The starting design is an 87-residue minibinder that lays its second and third helices against a putative bacterial pre-16S rRNA nuclease. All structures and binding effects described here come from a predictive model, and none has been measured at the bench.

Target sequence: MKYLGIDYGTKRIGLAIGDDMTKLALPLTTLTSQSEKDALAAITRIIMEEHIGKAVVGKPTTKEGKFRSITKHAETFCKKLYLHAGIQVVFFDERLTSKAADALIRERSQQGAGRDELAAMVILQNYLDWQLNTGV

Starting design: DRKVEKLRRNLEQLAREIQEEMKKAETIKELRQIAKRYQKEFLKQVGEPYEETDEDDEEEDKEIREIARKVFKEMVELFREAIEKLA

Computed backbone of the complex, before any changes:
Amino acid sequence: MKYLGIDYGTKRIGLAIGDDMTKLALPLTTLTSQSEKDALAAITRIIMEEHIGKAVVGKPTTKEGKFRSITKHAETFCKKLYLHAGIQVVFFDERLTSKAADALIRERSQQGAGRDELAAMVILQNYLDWQLNTGV
Amino acid sequence: DRKVEKLRRNLEQLAREIQEEMKKAETIKELRQIAKRYQKEFLKQVGEPYEETDEDDEEEDKEIREIARKVFKEMVELFREAIEKLA
């Protein structure tokens, strides 16, 4: 199975790709300055072209576990992506991993550093590592 | 010395080291440990923060990301091939 990692933002969306054989994520691209409709269409096209079976979207949370307004947008995005692409979409909480330093890179990308596909790579890699460690 | 050219040389060196280590690996678990170590080093080299950039630095960052992505993709393909050999 192939996976799409997604670092969701209203302005930019980072994308990464990985698979079950290697359990290794790599950066793919960043989508910028698009309507949500155009972003969903572009992501659906990638899903079909790359034969993606599951999407993994990072769950933005505070230290105290409180959700930010971007979290609600990300949840809505996940539901719309499922409806558009017809694949399972996982809303993944990175606090399940011990890679806090990697999460810092993801936060910087969301603040406009232009490294959104690297943040998506970290999200997806944390998910794949979690699968290996838990046997799922 | 351009930042991009230094990064290219560093990533090419990492790729050579990865290939040599993968040849010695006897299990898929060992191959995965090797790949994860070099993925972490890759992130360190291209994900290091620096101060907010102007337009010229933005173009350099794009070029850095493209080089890194290409090298990392090659690494993943070598890793995939090595897994298939052991399977």

On binder helix 2, Arg32 hydrogen-bonds to the backbone of target Met21, and Lys36 pairs with target Asp129. Binder Gln39 hydrogen-bonds to the target's Ala25 backbone and Gln125. On helix 3, binder Phe72, Val76, Phe79 and Ile83 cover a largely nonpolar target stretch from Met21 to Pro27, while Arg80 forms a salt bridge with target Asp19. Each new design is made from the best so far, the incumbent, and compared with it.

R32Y/K73E is expected to be a weaker binder than the start. The swaps replace the arginine that bonds to target Met21 and reverse the charge of a lysine that grazes target Leu26. No reliable pose emerges, and neither swap can be blamed alone.

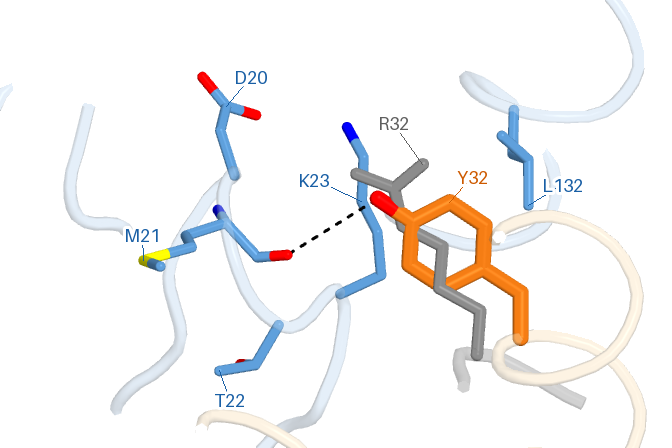
R32Y near target Asp20 to Lys23 and Leu132, with the old side chain gray, the new one orange and target residues blue. These views use one predicted model apiece and draw its polar contacts as dashes; the text counts only contacts that most of the models share.

G47F is predicted to be helpful, and this design becomes the incumbent. Glycine only brushes target Arg115 and Leu118, whereas phenylalanine rests against Pro27 and Leu118 and bonds through its backbone to Arg108. The binder shifts, bringing its Leu43 onto target Pro27 and Ile105 while its Val46 leaves Leu118. The ring probably buries nonpolar surface that glycine cannot reach.

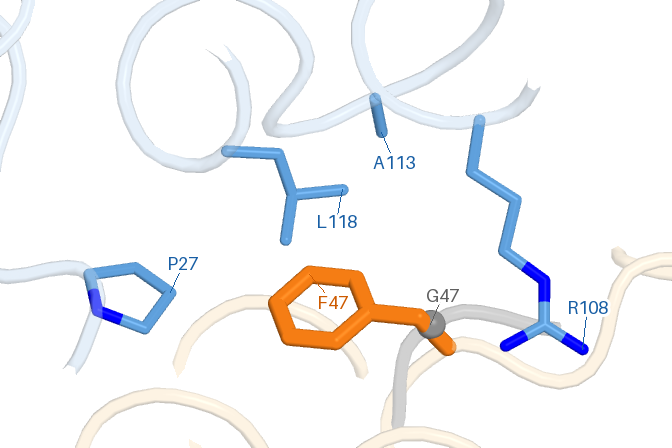
G47F beside target Pro27, Arg108 and Leu118, with the old binder laid onto the new pose.

F42S/K44P is expected to be a much weaker binder. In the incumbent, Phe42 lies against target Leu26 and Lys44 just reaches Arg108; the variant cannot be placed with confidence. Serine gives up a hydrophobic contact and proline tends to disrupt a helix, so either could be responsible.

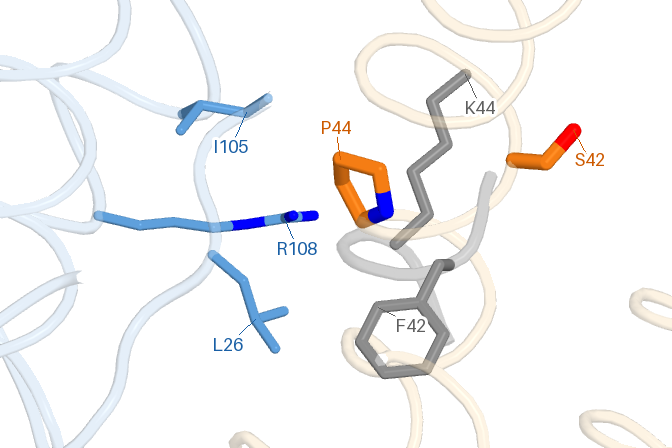
F42S/K44P laid onto the incumbent's pose, near target Leu26, Ile105 and Arg108.

K36H/F72K is predicted to be harmless but no improvement, so the incumbent stays. Histidine loses the salt bridge to target Asp129. At binder position 72, a ring against target Leu24 and Leu26 gives way to a lysine that contacts Leu26 and Met121 and bonds to the Ala25 backbone. Gains and losses may cancel in the shifted pose.

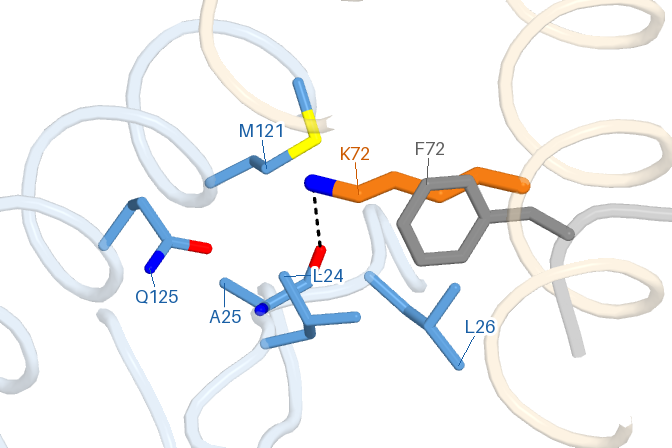
F72K among target Leu24, Ala25, Leu26, Met121 and Gln125.

F72A is expected to be a much stronger binder and is carried forward. Alanine gives up the ring's packing against target Leu24 and Leu26, keeping only a light touch on Leu26. Elsewhere, binder Arg32 gains contact with target Thr22, and Phe47 with Gly114. These modest gains do not fully explain the result, but the bulky ring may have kept the surrounding interface from settling.

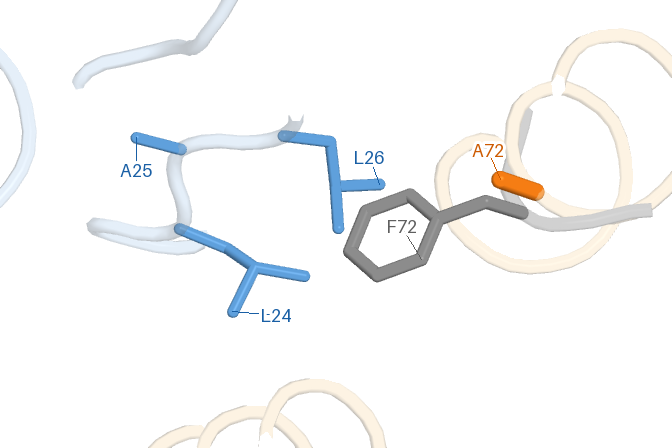
F72A facing target Leu24, Ala25 and Leu26.

Q39L/E48G is predicted to be very harmful. Binder Gln39 fits among target Leu24, Leu26 and Met121 while hydrogen-bonding to Ala25 and Gln125. Leucine lacks the amide for those bonds and merely leans on Gln125 as the pose moves. Binder Glu48 hardly contacts target Arg108, but glycine there could loosen the helix, so the cost cannot be assigned to one swap.

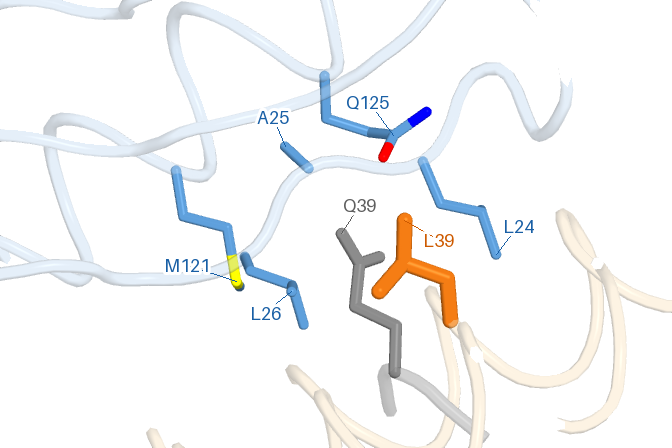
Q39L with target Leu24, Ala25, Leu26, Met121 and Gln125.

With F79L, the design is expected to be a much weaker binder. Leucine actually sits against target Thr22, which phenylalanine only skims, although binder Lys36 loses its packing with target Gln125. The contacts do not account for so large a drop.

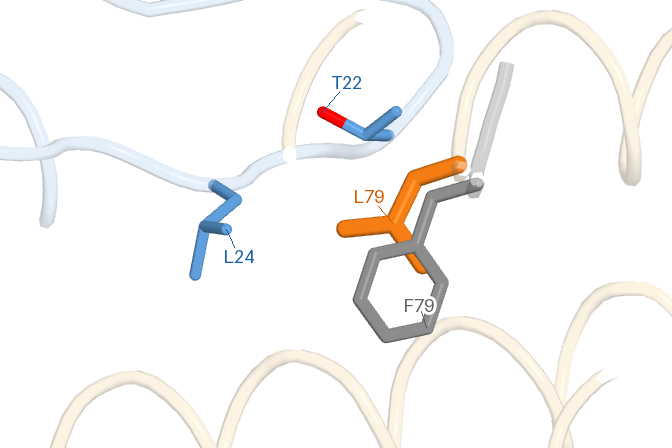
F79L next to target Thr22 and Leu24.

K36R/A68Q is predicted to be helpful, and both swaps join the incumbent. Arginine keeps lysine's contact with target Gln125 and its salt bridge to Asp129. Glutamine hydrogen-bonds to target Arg115 from a position that had no lasting contact. The pose adjusts, bringing binder Tyr38 and Ala72 against target Leu26, and binder Lys73 against Leu28. The credit belongs to the pair.

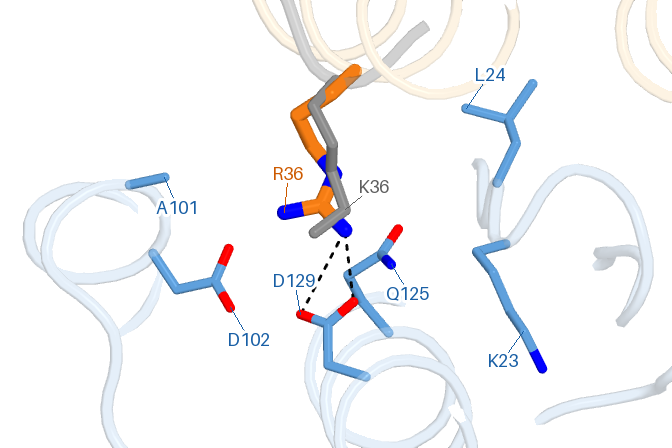
K36R with target residues including Leu24, Asp102, Gln125 and Asp129.

R65K/A72F is expected to be a much weaker binder. Lys65 trades an approach to the like-charged target Arg115 for a salt bridge with Glu117, and Phe72 reaches target Pro27 as well as Leu26. Both look attractive locally, yet the binder moves and its Gln39 comes away from target Leu26 and Met121. Crowding by the ring is plausible, though this design does not isolate it.

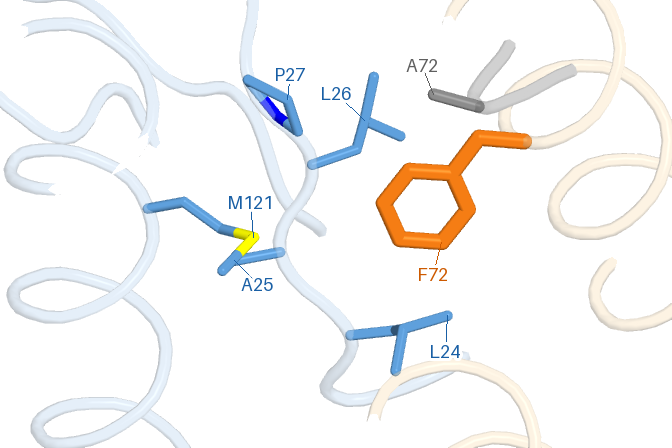
A72F near target Leu24 to Pro27 and Met121, with the old binder laid onto the new pose.

The pair R32L/Q39H is predicted to be very harmful. Binder Arg32 and Gln39 both hydrogen-bond to the target backbone, at Met21 and Ala25 respectively. A leucine side chain cannot do this, and histidine offers a different geometry from glutamine. With no dependable pose for the variant, the loss of these anchors remains an inference.

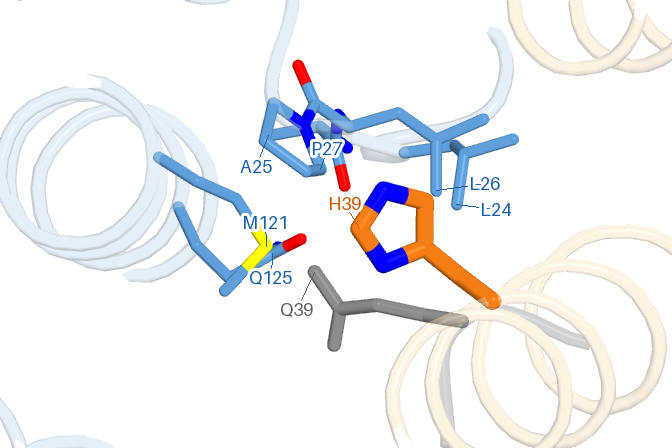
Q39H laid onto the incumbent's pose, beside target Leu24 to Pro27, Met121 and Gln125.

A72F alone is expected to give a much weaker binder. The ring again adds contact with target Pro27, but binder Tyr38, Gln39 and Phe42 all lose their hold on target Leu26. This isolates the cost of phenylalanine here and suggests that one large, rigid side chain gains its contacts at its neighbours' expense.

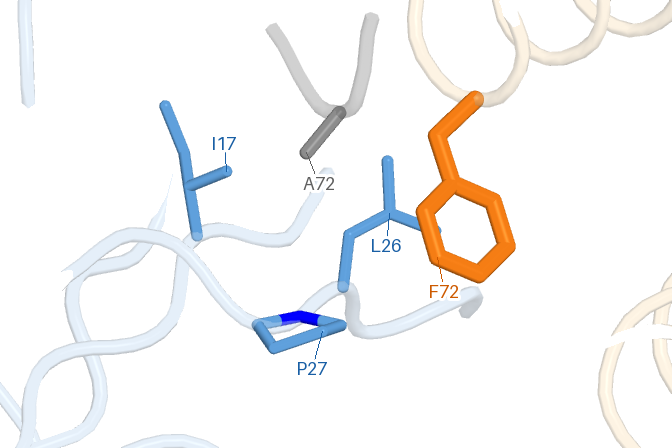
A72F beside target Ile17, Leu26 and Pro27.

D1S/I34L is predicted to be harmless, with no gain to carry forward. Neither binder position, one at the chain's start and one in helix 2, engages the target steadily before or after the swaps.

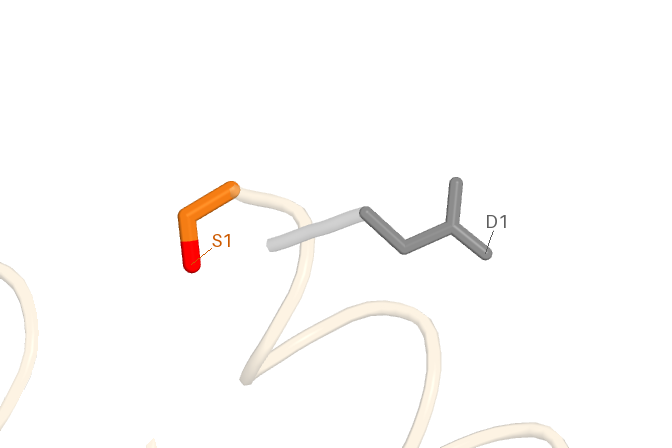
D1S with the old binder laid onto the new pose and no target residue close enough to draw.

Q39H/K44M is expected to be a much weaker binder. Histidine retains the bond to the target's Ala25 backbone but loses the one to Gln125, along with packing against Leu26 and Met121. Methionine makes new contacts with target Leu104 and Arg108, while binder Tyr38 and Phe42 slip off Leu26. The new edge contacts apparently do not make up for a disturbed centre, whichever swap causes the shift.

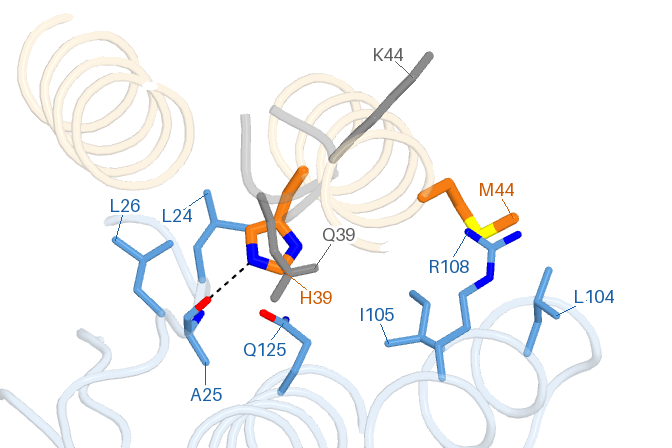
Q39H/K44M with target Leu24 to Leu26, Leu104, Ile105, Arg108 and Gln125.

The single swap K73D is predicted to be harmful. Binder Lys73 lies along target Leu28 and forms a salt bridge with Glu50, whereas aspartate holds no steady contact. It is probably too short to cover the leucine, and its negative charge would repel the glutamate.

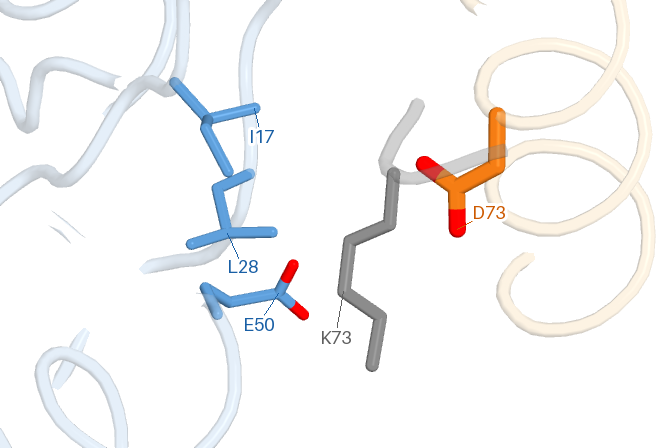
K73D near target Ile17, Leu28 and Glu50.

R65K alone is predicted to be harmless, leaving the incumbent in place. Arginine sits against target Arg115, while lysine only grazes Ala113. Binder Gln68 also loses its bond to Arg115, so that bond seems dispensable here. The result supports blaming phenylalanine in the earlier R65K/A72F design.

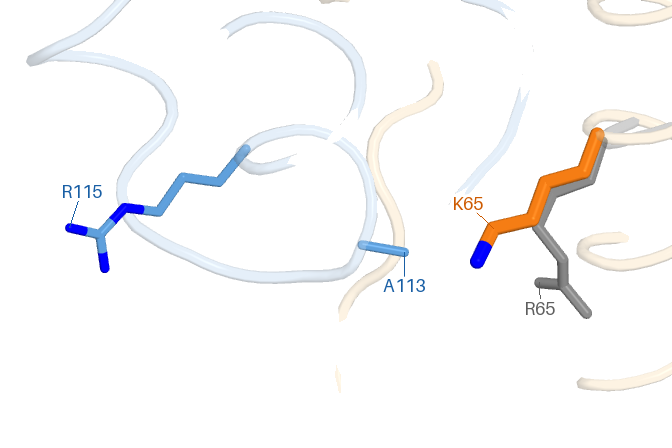
R65K beside target Ala113 and Arg115.

R32L/Y38W is expected to be a much weaker binder. Leucine stays against target Thr22 but forfeits the Met21 backbone bond and the Lys23 contact. Tryptophan spreads from target Leu26 onto Leu24, while binder Gln39 loses Leu26 and Phe42 loses Pro27. A missing anchor, crowding by the larger ring, or both could explain the result.

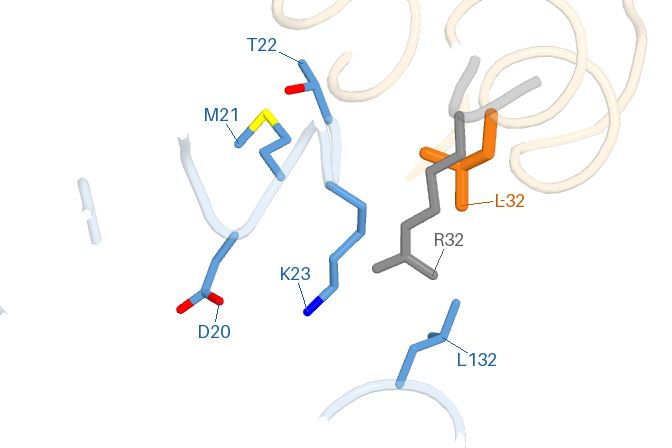
R32L near target Asp20 to Lys23 and Leu132.

V76L/F79Q is predicted to be very harmful. Leucine keeps valine's contacts with target Ile17, Gly18 and Leu26 and adds Leu24. Glutamine keeps target Thr22 but loses Leu24, and binder Glu77 loses its salt bridge to target Lys2. Together with F79L, this suggests a preference for phenylalanine at position 79, although extra bulk at 76 may contribute.

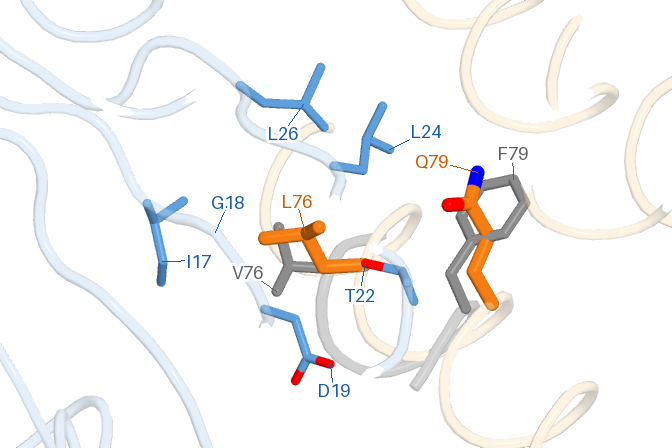
V76L/F79Q with target Ile17 to Asp19, Thr22, Leu24 and Leu26.

The best design overall carries K36R/G47F/A68Q/F72A. It is expected to be a much stronger binder than the start, and its interface is modelled with confidence.

Final design: DRKVEKLRRNLEQLAREIQEEMKKAETIKELRQIARRYQKEFLKQVFEPYEETDEDDEEEDKEIREIQRKVAKEMVELFREAIEKLA

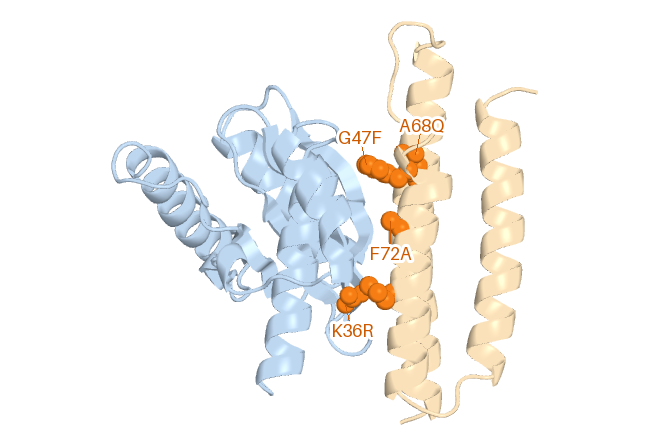
The whole final complex, with the target pale blue, the binder pale orange and side chains that differ from the start as orange spheres.

The predictions favor a binder that shares the target's nonpolar Leu24, Leu26 and Pro27 among several side chains, including binder Tyr38, Gln39, Phe42 and Val76. Single swaps give the firmest guidance. They favor a small alanine at binder position 72, phenylalanine at 47 to span target Pro27 and Leu118, phenylalanine over leucine at 79, and lysine over aspartate at 73, facing target Glu50.

Paired swaps suggest, less directly, keeping binder Gln39 and Arg32 as hydrogen-bonding partners for the target backbone. Binder Arg36, opposite target Asp129, is favored together with Gln68, while positions 1, 34 and 65 tolerate the replacements tried. The predictions argue against a bulky ring at 72 and, more tentatively, against proline or glycine substitutions in helix 2 and added contacts that pull neighbouring side chains off target Leu26.